The target is a zinc ribbon family protein from Tissierellia.

Target sequence: MSFFNIYVERENMDFYQPILCSFCGKYGRYEAYIEYHVLRFFCIPLFIVKKKFFAVSTCCNNVYLIKNREKGFMIKRKQGHNVFLLEKDLELLTENDCHGTEAAL

Starting nanobody, numbered sequentially rather than by an antibody scheme: EVKLVESGGGLVQPGGSLRLSCAASGSISSFYEMGWYRQTPGKQRDLVADINNGGFTEYGDSVKGRFTISRDNTKNTVYLQMNSLKPEDTAVYYCYGATESDLVYWGQGTQVTVSS

Predicted starting complex, target first:
């Protein structure tokens, strides 16, 4: 299958939620992103294998999976003004030092 | 209006198997993604498995190798084969579907209990 591969495309969903970060105690915001995992044949995209939703905290650059897929889809549809992300909606994937660690995103 | 109808839940002994089914009814026949989440008391719903209209699957870490999701696109029906069941698999299992417009629909849930 050397001609088929999975390619990841990332897009900012223009969602910003002010927070007081429980990890570091500083003010920041969640910024939401979508990743498209796309099957390609050579350079031709065939179809989207998976849509994954993420939040990044600006104070720590921590990366969280948005586990609540309904909220993720609402943000994607530009209905984010009706969405508030709770800590229970999120799963920490990448923990970073708030003062010096570059986020993997 | 779209409804998701689950069936196949029940009581089973550890090591046993169950097969869940979920059929979409109503006016929308096309889901981009269908799947299963489960919920135990005091926790949020966790991904069990999903499958898209191209046949690509994803599984929760705790069920990989034991559960198999499949989909009949002509019937908008998703199946979950659950083998080697453990007491930890006890939960309410919810079918869900996401349309190409990113609208999400949930079923009512079916109880799965794994107990000796």
């Amino acid at each position: 299958m050397s001609f088929f591969n999975i390619y990841v495309e990332r897009e900012n969903m223009d969602f910003y939620q002010p927070i007081l970060c429980s990890f570091c105690g500083k003010y920041g915001r969640y910024e939401a992103y979508i990743e498209y995992h796309v099957l390609r044949f050579f350079c031709i995209p065939l179809f989207i294998v998976k849509k994954k939703f993420f939040a990044v905290s600006t104070c720590c650059n921590n990366v969280y999976l948005i586990k609540n897929r309904e909220k993720g889809f609402m943000i994607k549809r530009k209905q984010g003004h009706n969405v508030f992300l709770l800590e229970k909606d999120l799963e920490l994937l990448t923990e970073n030092d708030c003062h010096g660690t570059e986020a993997a995103l | 209006e779209v409804k998701l109808v689950e069936s196949g839940g029940g009581l089973v002994q550890p090591g046993g198997s169950l097969r869940l089914s979920c059929a979409a009814s109503g006016s929308i026949s096309s889901f981009y993604e269908m799947g299963w989440y489960r919920q135990t008391p005091g926790k949020q719903r966790d991904l069990v498995a999903d499958i898209n209209n191209g046949g690509f699957t994803e599984y929760g870490d705790s069920v990989k190798g034991r559960f198999t999701i499949s989909r009949d696109n002509t019937k908008n029906t998703v199946y979950l084969q659950m083998n080697s069941l453990k007491p930890e698999d006890t939960a309410v299992y919810y079918c869900y579907g996401a349309t190409e417009s990113d609208l999400v629909y949930w079923g009512q849930g079916t109880q799965v209990t794994v107990s000796s």

None of the binders described here has been made or assayed, and every structure and binding effect is a computed prediction.

## Mutant 1: G54I

The binder's G54, in CDR2, has no steady contact with the target. The predicted verdict on G54I is improved binding. The isoleucine packs against target F47, probably burying nonpolar surface that glycine cannot reach. This mutant becomes the incumbent, the design on which further mutations are made and judged.

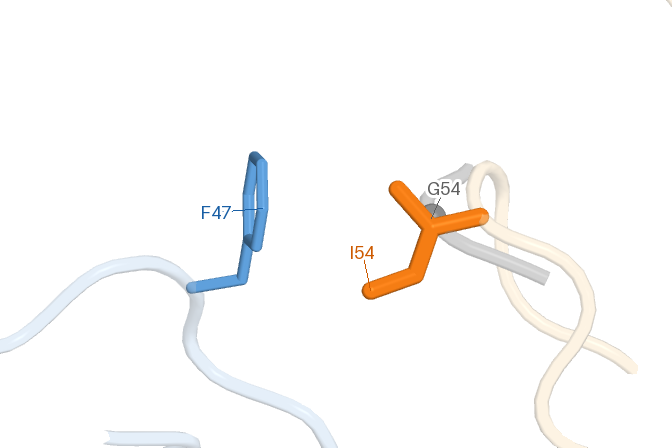
G54I beside target F47, with the old side chain in gray, the new one in orange and target residues in blue. Only one of the repeated predictions is pictured each time, with dashes for its possible hydrogen bonds; the text counts only contacts that most of the models share.

## Mutant 2: L103W+V104W

In CDR3, L103 rests on target R77, and V104 on target E70 and F73. L103W+V104W is predicted to strengthen the interaction, and both mutations are kept. The tryptophans retain these contacts, W104 also reaches target R69, and binder Y32 gains a hydrogen bond to the backbone of target K50. Larger rings plausibly cover this helical surface better, although neither mutation can be credited alone.

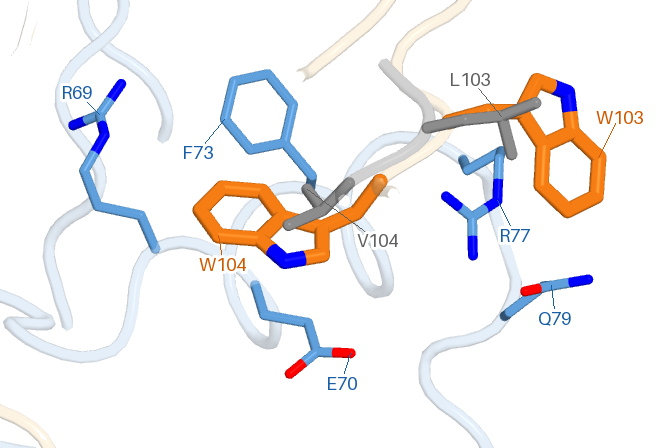
L103W+V104W with target R69, E70, F73, R77 and Q79.

## Mutant 3: E33Q+W104Y

The binder is altered by E33Q+W104Y, where E33 in CDR1 forms salt bridges with target K50 and R69, and W104 covers target R69, E70 and F73. Its modelled grip is thereby greatly loosened, and the incumbent stands. No reliable bound structure emerges. Removing a charge paired with two basic residues may be responsible, as may shrinking the ring.

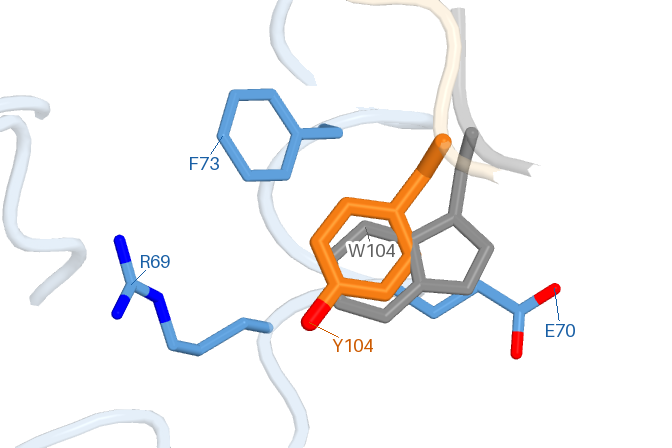
W104Y with target R69, E70 and F73.

## Mutant 4: W104G

W104G removes the binder side chain that lies across target R69, E70 and F73. Upon this mutation, the complex is expected to form far less readily, so W104 stays. The mutant cannot be placed on the target with confidence. Lost packing and a more flexible CDR3 are both plausible causes.

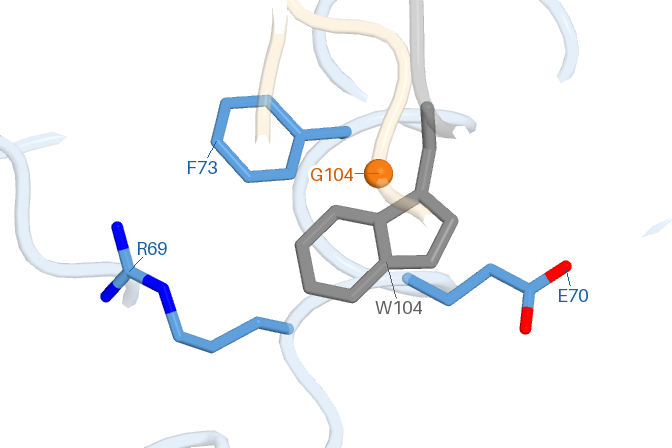
W104G with target R69, E70 and F73.

## Mutant 5: F56N

F56, in CDR2, sits against V49 on a target strand. With F56N, predicted binding suffers severely, and the mutation is discarded. The binding geometry becomes uncertain, but a small polar amide is presumably a poor substitute for a phenyl ring next to valine.

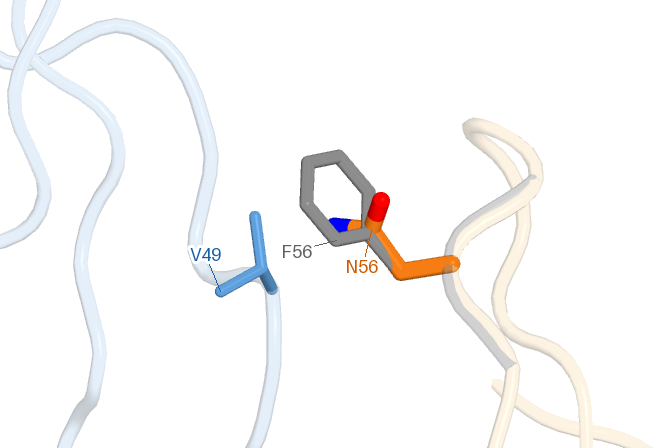
F56N laid onto the incumbent's pose, beside target V49.

## Mutant 6: Y32F

Y32, in CDR1, touches target I48 and K51 and hydrogen-bonds to the backbone of target K50. Y32F yields a gain in predicted affinity and is carried forward. The hydrogen bond disappears, but F32 packs against all three residues, and binder D102 gains a salt bridge with target K76. The ring appears to matter more than the hydroxyl and may settle better without it.

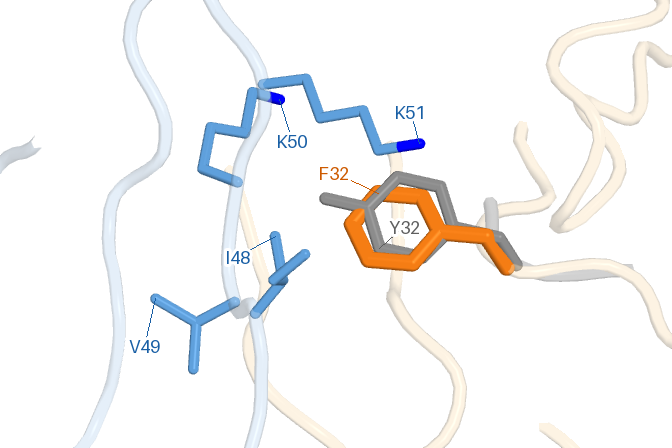
Y32F with target I48, V49, K50 and K51.

## Mutant 7: N52L

N52, in CDR2, hydrogen-bonds to the backbone of target V49. The computed verdict on N52L is much worse binding, and the incumbent is retained. Leucine touches V49, but its side chain cannot form the hydrogen bond. Target K50 also loses its packing with binder F32 and its salt bridge with binder E33, suggesting that asparagine helps align the binder along the strand.

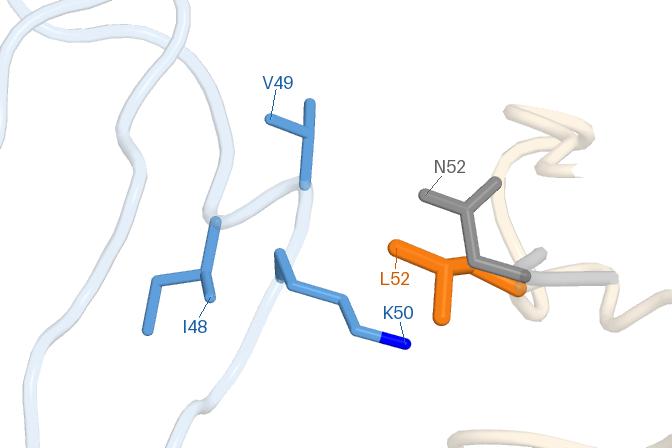
N52L with target I48, V49 and K50.

## Mutant 8: S101P

S101, in CDR3, only grazes target R77. S101P is predicted to weaken the interaction and is not kept. Proline likewise makes little contact, while binder E100 gains a salt bridge with target K51 and binder D102 loses its packing against R77. The cost is probably indirect, with proline's constrained backbone reshaping the loop.

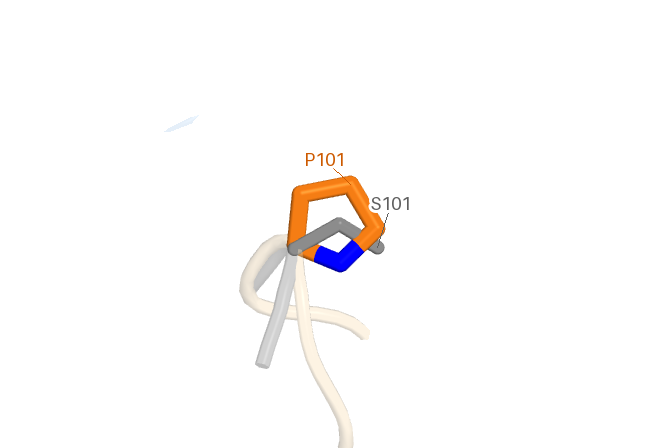
S101P, with no target residue near enough to be drawn.

## Mutant 9: A98Q

A98Q alters a CDR3 residue that contacts target F73. The binder's modelled grip stays about as it was, and the incumbent keeps alanine. Glutamine still meets F73, while binder F32 shifts from target K50 and K51 to V49. The site seems to accommodate a longer, polar side chain without net benefit.

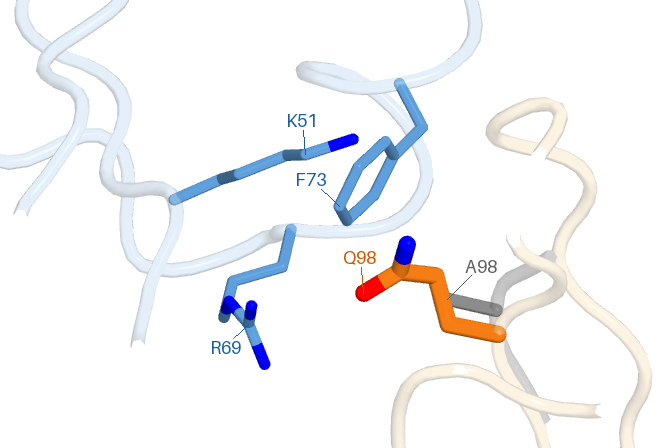
A98Q with target K51, R69 and F73.

## Mutant 10: Y96P

Y96, at the base of CDR3, makes only marginal contact with target R69. Upon Y96P, the complex is predicted to form less readily, and the mutation is dropped. Proline has no steady target contact, although binder I54 now reaches target V49. These small changes hardly explain the loss; proline may disturb the backbone supporting CDR3.

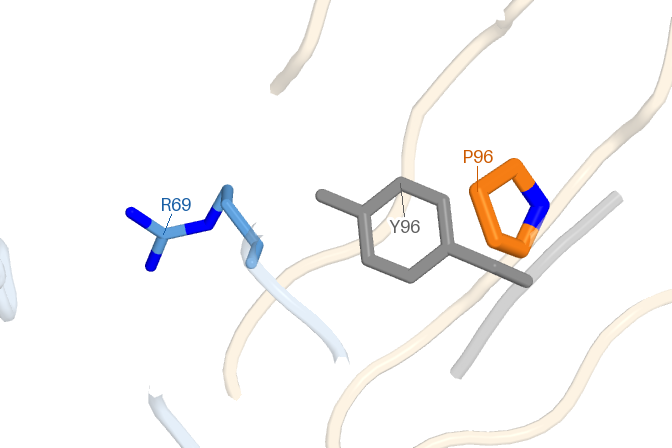
Y96P with target R69.

## Mutant 11: F32E

The binder's F32 lies against target I48, K50 and K51. In the case of F32E, computed binding suffers, so phenylalanine remains. Glutamate forms a salt bridge with K51 but gives up the ring's packing. An ion pair, which carries a desolvation cost, apparently cannot replace that nonpolar contact.

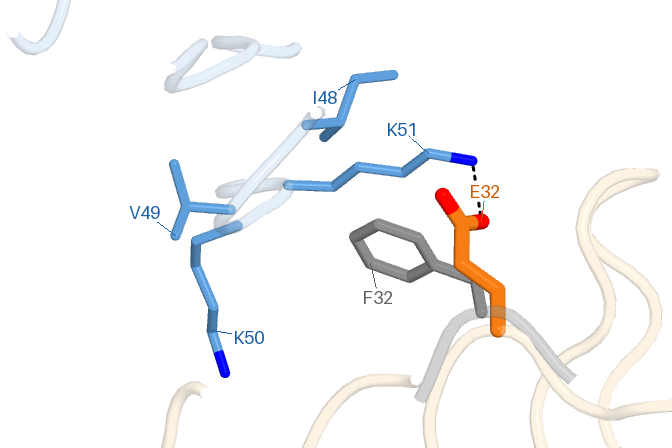
F32E with target I48, V49, K50 and K51.

## Mutant 12: A98V

The binder's A98 offers target F73 only a methyl group. A98V brings a gain in predicted affinity and joins the incumbent. Valine has the same partner, so no new contact explains the gain. Its compact, branched side chain may fit against the ring more snugly than either alanine or the flexible, polar glutamine.

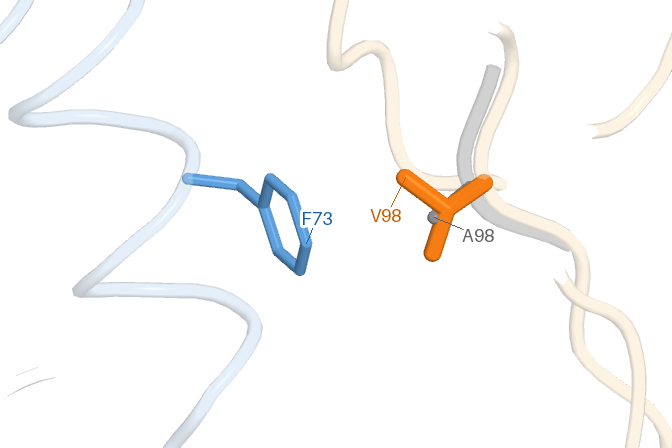
A98V with target F73.

## Mutant 13: D50E+W104R

D50, in CDR2, forms a salt bridge with target K50, while binder W104 spans target R69, E70 and F73. The predicted verdict on D50E+W104R is far worse binding, and neither mutation is adopted. No dependable arrangement of the complex is found. Losing tryptophan is a plausible cause, given W104G, as is placing a positive charge near R69, but the longer acid may also contribute.

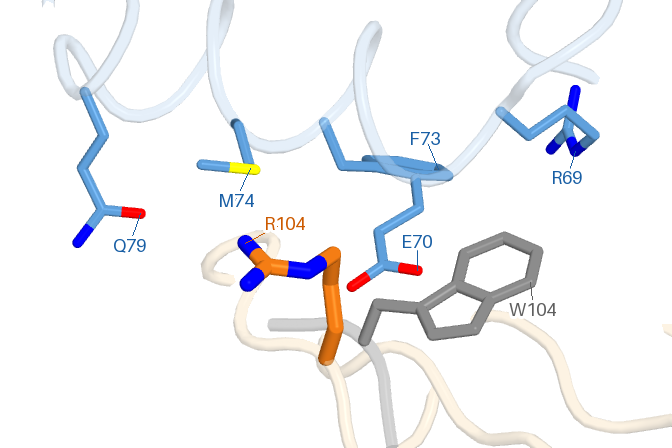
W104R with target R69, E70, F73, M74 and Q79.

## Mutant 14: N52D

N52D replaces the binder amide that hydrogen-bonds to the backbone of target V49 with a carboxylate. It is expected to weaken the interaction greatly and is rejected. Aspartate scarcely contacts V49. Although similar to asparagine in shape, its side chain cannot donate a hydrogen bond, which suggests that the site needs a neutral donor.

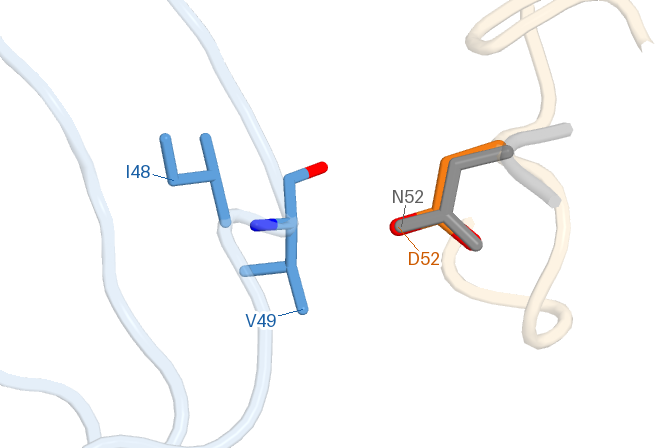
N52D with target I48 and V49.

## Mutant 15: I54H+W103D

The binder is altered by I54H+W103D, where I54 now rests on target F47 and V49, and W103 on target R77. Its predicted grip is essentially unchanged, and the incumbent stands. Histidine contacts F47 but not V49, binder F56 also reaches F47, and aspartate forms a salt bridge with R77. Both positions may tolerate different chemistry, or a gain at one may offset a loss at the other.

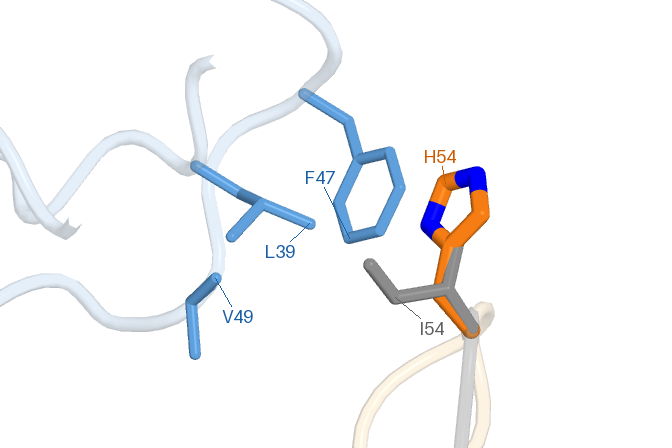
I54H with target L39, F47 and V49.

## Mutant 16: D50W

The binder's D50 pairs its charge with target K50. Upon D50W, the modelled complex forms less readily, so aspartate is retained. Tryptophan lies against the lysine, and binder Y37 gains a hydrogen bond to the backbone of target R69. However, K50 loses its salt bridges to binder positions 33 and 50 and its packing with F32, so the bulky ring probably disrupts the acidic cluster around it.

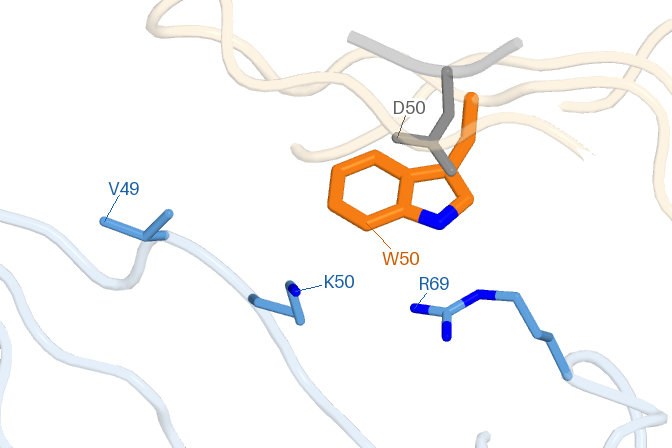
D50W with target V49, K50 and R69.

## Mutant 17: N52L

N52L is now made in the incumbent carrying V98, where N52 still hydrogen-bonds to the backbone of target V49. In this background, predicted binding suffers, and asparagine stays. Leucine again trades the hydrogen bond for packing, and binder F32 and E33 again lose their contacts with target K50. The recurrence supports an aligning role for N52.

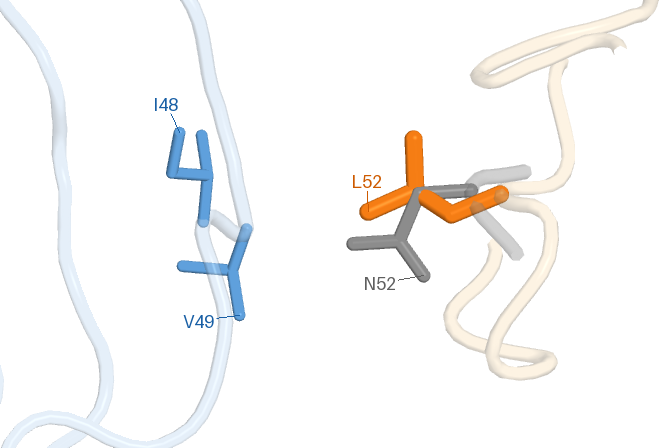
N52L with target I48 and V49.

## The final design and the target's preferences

The best design overall is mutant 12, which carries Y32F+G54I+A98V+L103W+V104W. It is predicted to bind far better than the starting nanobody, and its interface is modelled with confidence.

Final sequence: EVKLVESGGGLVQPGGSLRLSCAASGSISSFFEMGWYRQTPGKQRDLVADINNIGFTEYGDSVKGRFTISRDNTKNTVYLQMNSLKPEDTAVYYCYGVTESDWWYWGQGTQVTVSS

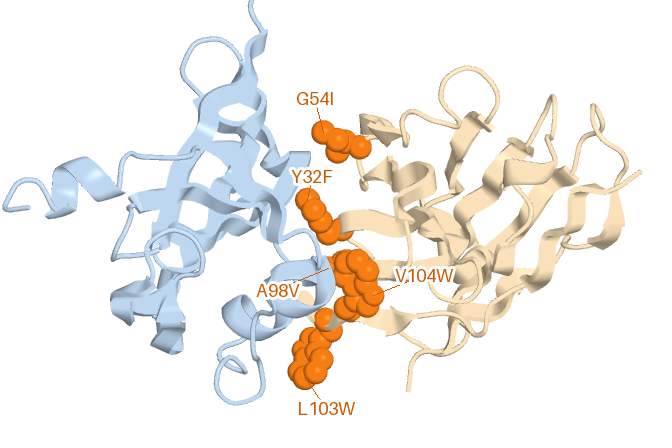
The final complex, with the target in pale blue, the binder in pale orange and the side chains that differ from the start as orange spheres.

Along the target strand from F47 to K51, the predictions favor nonpolar packing around precise polar contacts. Binder F32 covers target I48, K50 and K51, I54 meets F47 and V49, and F56 lies on V49. Binder N52 supplies a neutral amide to the V49 backbone, while the acidic E33, D50 and E58 surround target K50, with E33 also bridging to target R69.

On the helical surface, the predictions favor a compact hydrophobic residue at binder position 98 against target F73, and tryptophan at 104 across R69, E70 and F73. Binder D102, which is never mutated, forms salt bridges with target K51 and K76 and contacts F73 and R77. Binder W103 also meets R77, although aspartate there fares comparably when combined with I54H. From the framework, Q44 touches target K88 and W106 hydrogen-bonds to target E70.

The predictions disfavor replacing the binder's rings at 32, 56 and 104 with small or charged residues, exchanging N52 for leucine or aspartate, putting a bulky ring at 50, and introducing proline at 96 or 101. They favor adding nonpolar contact while preserving the existing salt bridges and the hydrogen bond from N52.